The site on this target, a MIP18 family-like domain-containing protein, poses a problem of mixed chemistry. An exposed strand edge lies beside a helix, and the nonpolar side chains of both are scattered among charged, mostly acidic ones. A binder has to cover this surface while compensating the polar groups for the water they lose.

Target sequence: MSEENFTDLSKFEDLKLMDEALYEECIQALEQVIDPELGIDIVNLGLIYDLLYDGEGHLLIKMTLTTMGCPLQDVLMESAAIALDDVDTIKEMKIDLVWVPAWTTKRLSRYARIALGIR

Starting minibinder, 66 residues: SAVELAREFERFVRRNARSLREAIRLNREFERRTGIRGARPVILMVKGRPVYAVEFPEEVLRRLEQ

Folding the sequences together gives this model.
């Protein structure tokens, strides 16, 4: 099935370095995914750790959450998958939830810091 | 073995879960029944066709062998 495209990770490299236009398209899609508790998109929250691409339409996303056991993990992961499904070049994707390195507020964009009142 | 049980569970979730929430719930039940922990939720998507899963990282499977 589709998992076979994600068992050999040696083909996967940083999407931004491989195809900056596709990277920007994926980021724009992910910016539509809003954390409903914080009102900030998951990109500005710094929840996307890696976008890895094999050059053949297969995207591996490593993302995190602000806390382990977040009750919204299913909503956010599913919304990210749906948003990226609209990117025609992407034939298959795998979204992995990762906890290392741990998320901290240092990952927030300037916009997100201002919106959340964090210095 | 614990590794075989973990691998069978991964296959079971992939075949049966109809949402990521269900995959997470099934994993909590598996942890309670078996004491085997460390699986993480995963979504695979193929042209609007999601597959909801859990996966044990390689390092977790190695610890289960011990």
């Amino acid at each position: 099935m589709s998992e076979e495209n994600f068992t050999d990770l040696s083909k996967f490299e940083d999407l931004k370095l491989m195809d900056e236009a596709l990277y920007e398209e994926c980021i724009q899609a992910l910016e539509q995914v809003i954390d409903p508790e914080l009102g900030i998109d998951i990109v500005n929250l710094g929840l996307i750790y890696d976008l890895l691409y094999d050059g053949e339409g297969h995207l591996l996303i490593k993302m995190t959450l602000t806390t382990m056991g977040c009750p919204l993990q299913d909503v956010l992961m599913e919304s990210a998958a749906i948003a990226l499904d609209d990117v025609d070049t992407i034939k298959e994707m795998k979204i992995d939830l990762v906890w290392v390195p741990a998320w901290t507020t240092k990952r927030l964009s300037r916009y997100a810091r201002i919106a959340l009142g964090i210095r | 073995s614990a590794v075989e049980l973990a691998r069978e569970f991964e296959r079971f979730v992939r075949r049966n879960a109809r949402s990521l929430r269900e995959a997470i719930r099934l994993n909590r039940e598996f942890e309670r029944r078996t004491g085997i922990r460390g699986a993480r939720p995963v979504i695979l998507m193929v042209k609007g066709r999601p597959v909801y899963a859990v996966e044990f990282p390689e390092e977790v499977l190695r610890r289960l062998e011990q």

The binder's first strand pairs with the target's strand at Met93 and Ile95. Its second helix rests against target Gln73 to Glu78, and its first helix reaches target Glu3. All structures and binding outcomes here are computed predictions, not measurements. Each design is made from the baseline, the best so far, and compared with it.

## Design 1: I43V/L44M

Both changes lie in the first strand, where Ile43 touches target Met77 and Glu78, and Leu44 touches target Phe6 and Lys94. Under this variant, interaction with the target is predicted to be essentially unaffected. Val43 keeps the backbone hydrogen bond to target Ile95 but loses Glu78, while Met44 trades Phe6 for Glu3 and binder Met45 gains target Ile82. Gains and losses may cancel, and neither change is kept.

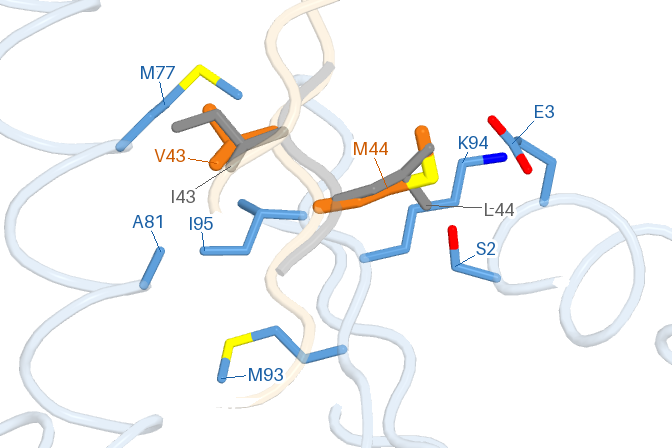
I43V/L44M, with old side chains in gray, new ones in orange and target residues, including Glu3, Met77 and Lys94, in blue. Here and below, any dashes link polar atoms that lie close in one sampled model; the discussion ignores those that don't recur across predictions.

## Design 2: R21K

Arg21, on the binder's second helix, forms a salt bridge with target Asp74. If we introduce R21K, what we expect to see is steady binding. Lysine still touches Asp74 but loses the bridge, which suggests that this ion pair contributes little. The baseline keeps arginine.

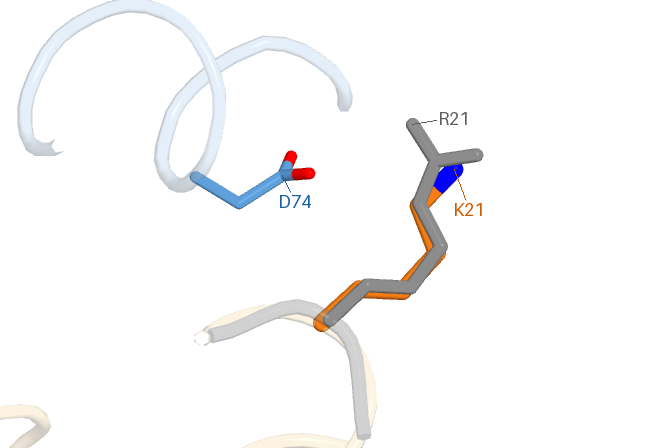
R21K beside target Asp74.

## Design 3: I43R/L44G

We return to the strand residues that cover target Met77 and Glu78 on one face, and Phe6 and Lys94 on the other. Predicted binding under I43R/L44G is severely impaired. No reliable bound arrangement emerges, so there are no new contacts to read. Arginine probably crowds a charge against Met77, and glycine removes packing and makes strands less stable, but either could be responsible. Both are dropped.

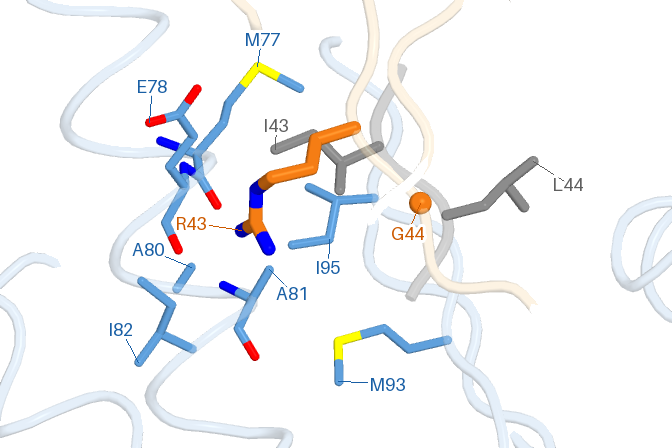
I43R/L44G laid onto the baseline's pose, near target Met77, Glu78, Met93 and Ile95.

## Design 4: L44Y

Now only Leu44, which rests on target Phe6 and Lys94, is replaced. Under the L44Y variant, interaction is predicted to be favoured. Tyrosine keeps both partners and adds target Ser2 and Glu3, while binder Arg14 also packs against Glu3. The larger ring seems to span the gap between the target's strand and its N-terminal helix. This becomes the baseline.

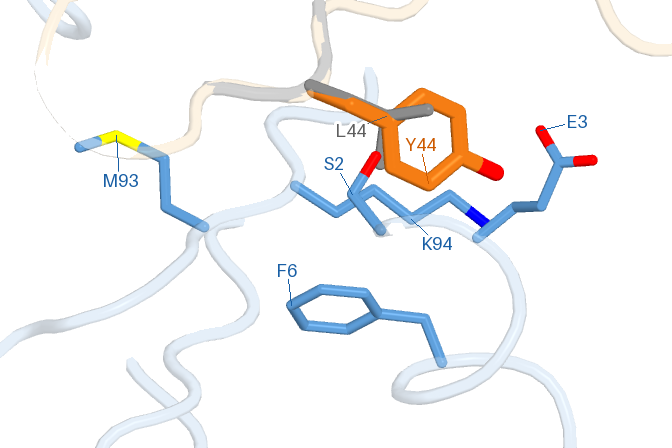
L44Y among target Ser2, Glu3, Phe6 and Lys94.

## Design 5: M45N

Next along the strand, Met45 lies against target Ala81, Asp85 and Met93. With M45N, the model gives looser binding. Asparagine keeps the backbone pairing with Met93 and gains a hydrogen bond to Asp85, but binder Lys47 loses its backbone hydrogen bond to that aspartate. A short polar group is probably a poor substitute in this partly nonpolar hollow, so Met45 stays.

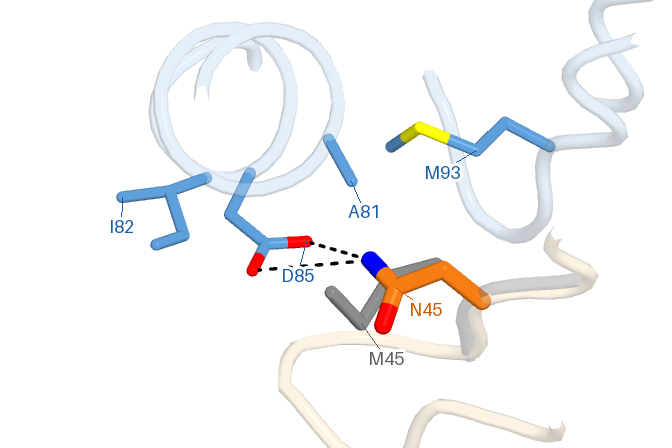
M45N with target Ala81, Ile82, Asp85 and Met93.

## Design 6: R40H/V46K

At opposite ends of the first strand, Arg40 only brushes target Asp96, Leu97 and Val98, while Val46 contacts target Glu92. Computed binding under R40H/V46K is improved. His40 hydrogen-bonds to Asp96 and the backbone of Leu97, Lys46 keeps the Glu92 contact, and binder Glu55 no longer sits close to the like-charged Asp96. The new bonds and reduced repulsion are plausible causes, although this design cannot separate the two changes. Both enter the baseline.

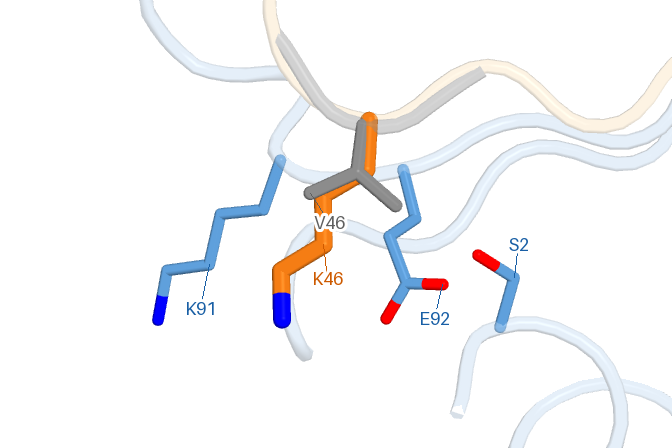
V46K near target Ser2, Lys91 and Glu92.

## Design 7: Y52M

Tyr52, on the binder's second strand, only grazes target Glu78 in the baseline. Under the Y52M variant, interaction is predicted to be disfavoured. Methionine grazes the same residue, so the contacts do not explain the loss. Tyrosine, which may support the binder's own fold, is retained.

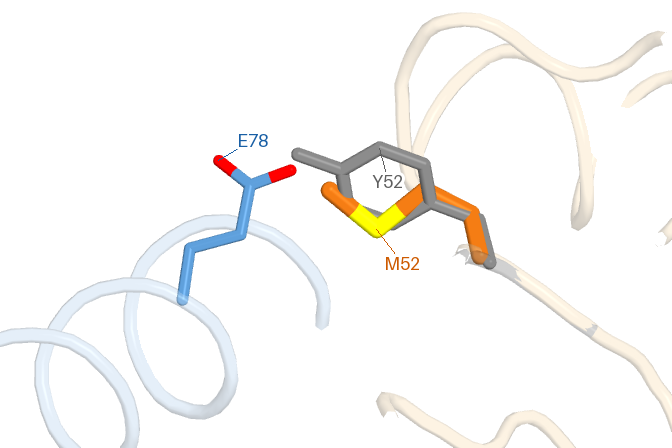
Y52M beside target Glu78.

## Design 8: K46N

Binder Lys46 lies against target Glu92. If we introduce K46N, predicted binding holds steady. Asparagine makes the same contact without a charge, suggesting that attraction to the glutamate matters little here. The baseline is unchanged.

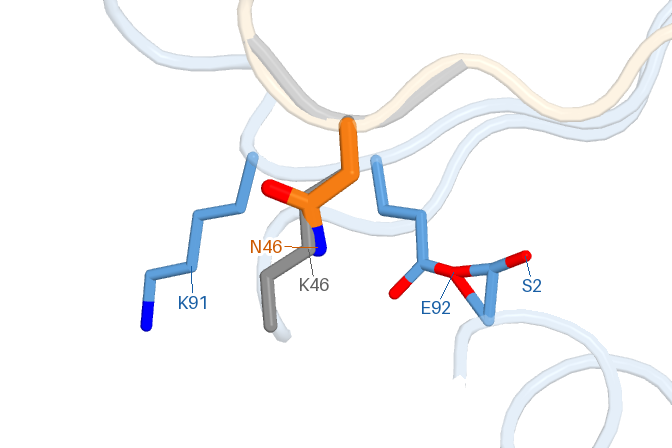
K46N near target Lys91 and Glu92.

## Design 9: R28N

Arg28, on the second helix, makes only marginal contact with target Gln73. Modelled binding under R28N is preserved. Asparagine has no lasting target partner, while binder His40 adds packing against target Leu97. The arginine apparently offers little to lose, and the change is not carried forward.

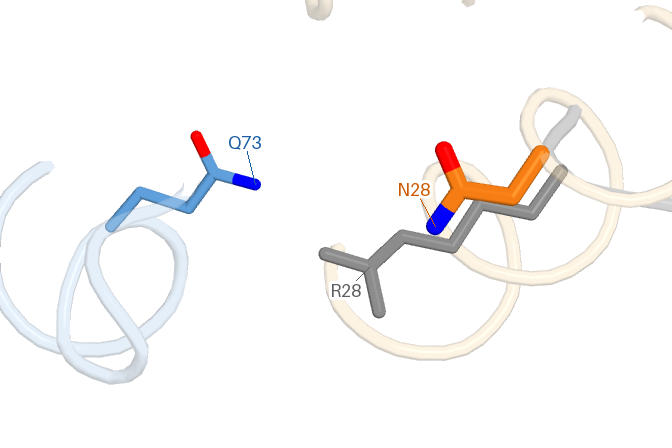
R28N and target Gln73.

## Design 10: M45F

An aromatic ring now replaces the methionine that meets target Ala81, Asp85 and Met93. Under the M45F variant, the computed interaction is disfavoured. Phenylalanine keeps those partners, but binder Leu20 loses its packing and backbone hydrogen bond with target Glu78, and binder Lys47 loses a hydrogen bond to the backbone of target Val87. The rigid ring may push neighbouring parts of the binder away. Together with M45N, this suggests that shape matters as well as nonpolar character. Methionine stays.

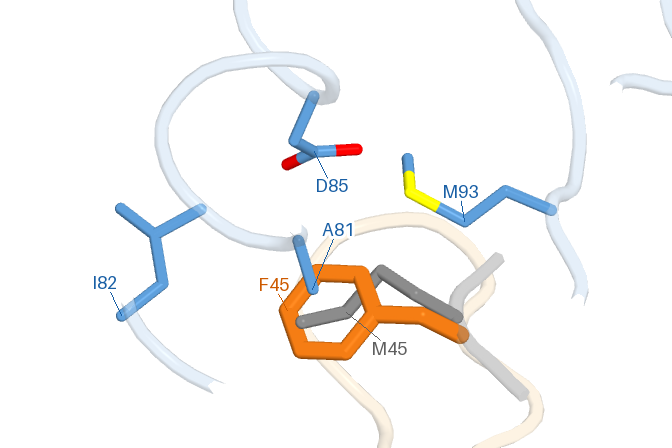
M45F with target Ala81, Ile82, Asp85 and Met93.

## Design 11: K46R

This change keeps the positive charge of Lys46, next to target Glu92, but spreads it over a larger group. With K46R, what we expect to see is steady binding. Arginine simply reproduces the contact, so its extra hydrogen-bonding capacity appears to go unused. The baseline keeps lysine.

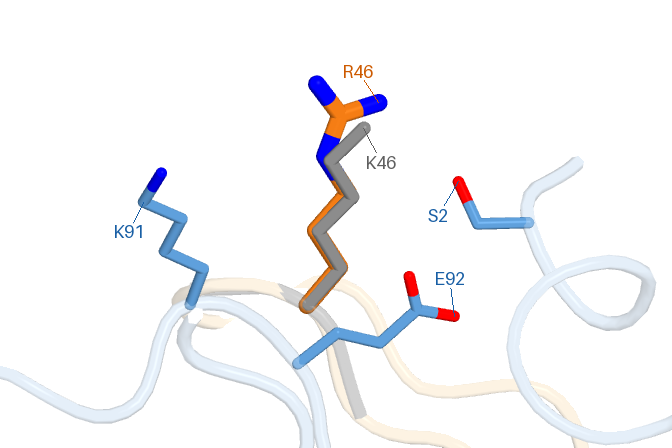
K46R near target Lys91 and Glu92.

## Design 12: L20M

Leu20, on the second helix, sits against target Asp74, Met77 and Glu78, and its backbone hydrogen-bonds to Glu78. Predicted binding under L20M is improved. Methionine keeps all these contacts, and binder Ile24 now reaches Asp74. Further away, binder His40 exchanges its hydrogen bond to target Leu97 for packing against Leu97 and Val98. The flexible, unbranched side chain may let the helix settle more snugly, though its own contacts do not show why. This is the new baseline.

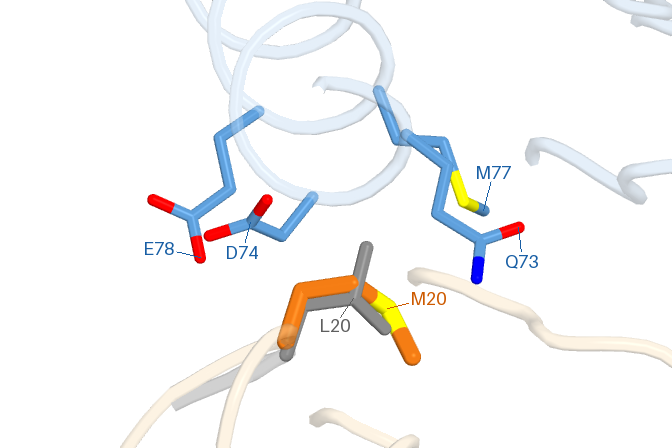
L20M among target Gln73, Asp74, Met77 and Glu78.

## Design 13: R28Y

In this baseline, binder Arg28 has no persistent contact with the target. Under the R28Y variant, interaction is expected to be unaffected. Tyrosine gains a hydrogen bond to target Gln73, but at the rim of an interface such a bond may merely replace one to water. The change is set aside.

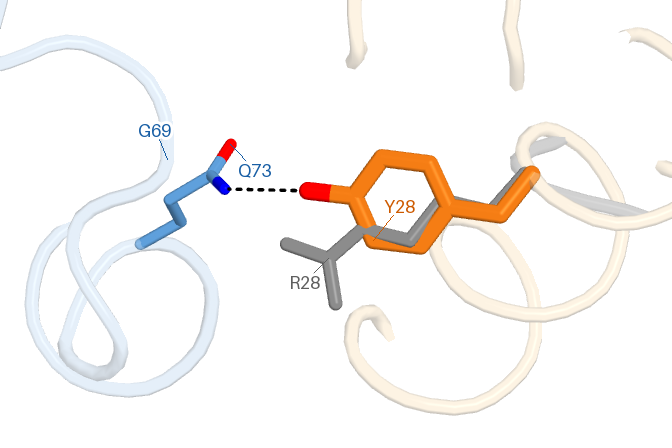
R28Y near target Gly69 and Gln73.

## Design 14: R14N/S19Y

Arg14, on the first helix, packs against target Glu3 and forms a salt bridge with it, while Ser19, in a loop, skims target Glu78. If we introduce R14N/S19Y, the prediction is looser binding. Asn14 hardly reaches Glu3 and Tyr19 still only skims Glu78, although binder Lys46 gains a salt bridge to target Glu92. Losing the hold on Glu3 is a likely cause, but the tyrosine could also contribute. Neither is kept.

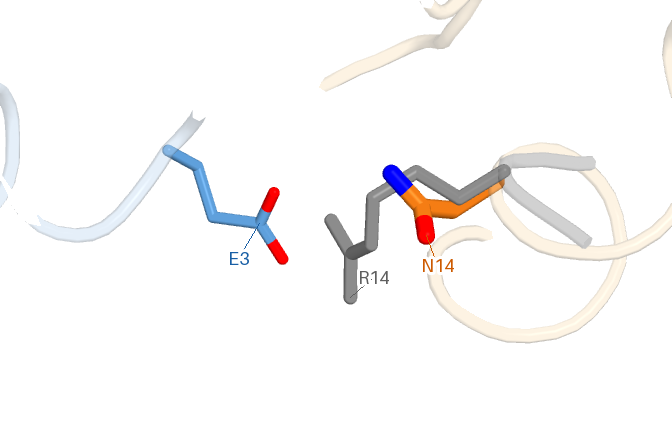
R14N beside target Glu3.

## Design 15: K46A

Here the lysine touching target Glu92 is trimmed to a methyl group. Computed binding under K46A is preserved. Alanine still touches Glu92, while binder Arg14 loses its packing against target Glu3. Lysine stays, but its equivalence to asparagine, arginine and alanine hints that the gain in design 6 came from His40, unless removing valine was itself helpful.

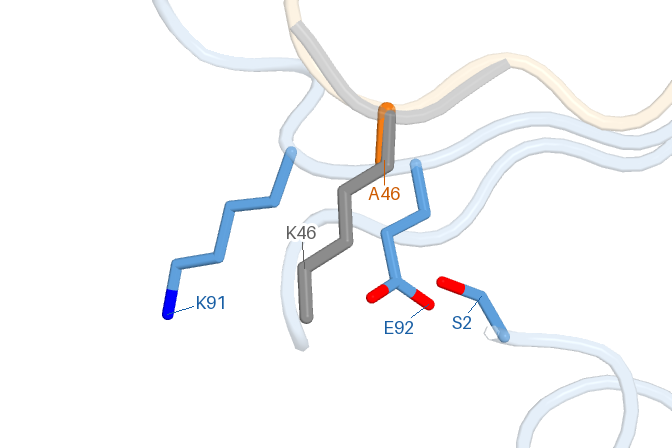
K46A near target Lys91 and Glu92.

## Design 16: V42R/I43F

In the first strand, Val42 contacts target Lys94 and Asp96, while Ile43 contacts target Met77 and Glu78 and pairs with the backbone of Ile95. Under this variant, interaction is predicted to be strongly disfavoured. The model cannot place the binder with any certainty. As in design 3, a bulky residue at position 43 may prevent the strands from pairing, but in both cases a second change clouds the inference. The baseline stands.

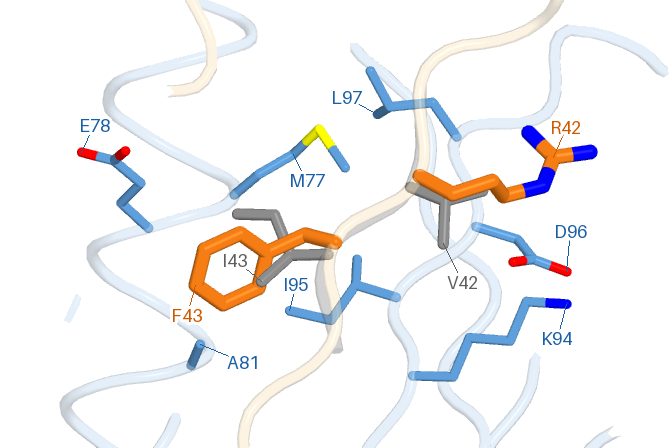
V42R/I43F with target Met77, Glu78, Lys94, Ile95 and Asp96.

## What this target asks of a binder

The best overall is design 12, carrying L20M/R40H/L44Y/V46K. It is predicted to bind far better than the start, through a confidently modelled interface.

Final sequence: SAVELAREFERFVRRNARSMREAIRLNREFERRTGIRGAHPVIYMKKGRPVYAVEFPEEVLRRLEQ

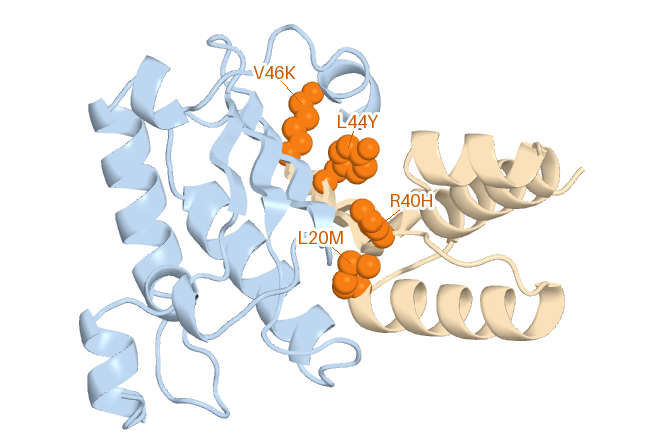
The final complex, with the target in pale blue, the binder in pale orange and side chains that differ from the start as orange spheres.

The predictions favour a binder strand whose positions 41, 43 and 45 pair through the backbone with target Leu97, Ile95 and Met93. Position 43 appears to need a compact nonpolar side chain such as isoleucine or valine. Position 44 benefits from a tyrosine reaching the target's N-terminal helix, and position 45 prefers flexible methionine to a short amide or a rigid ring. Histidine at 40 probably helps by bonding to target Asp96.

Around this strand, the predictions favour methionine at 20 against the target's helix, tyrosine at 52 and, less certainly, arginine at 14 opposite target Glu3. Binder positions 21, 28 and 46 tolerate the alternatives tried. What they discourage most is disturbing the middle of the paired strand, by putting a large side chain at 43 together with arginine at 42 or glycine at 44.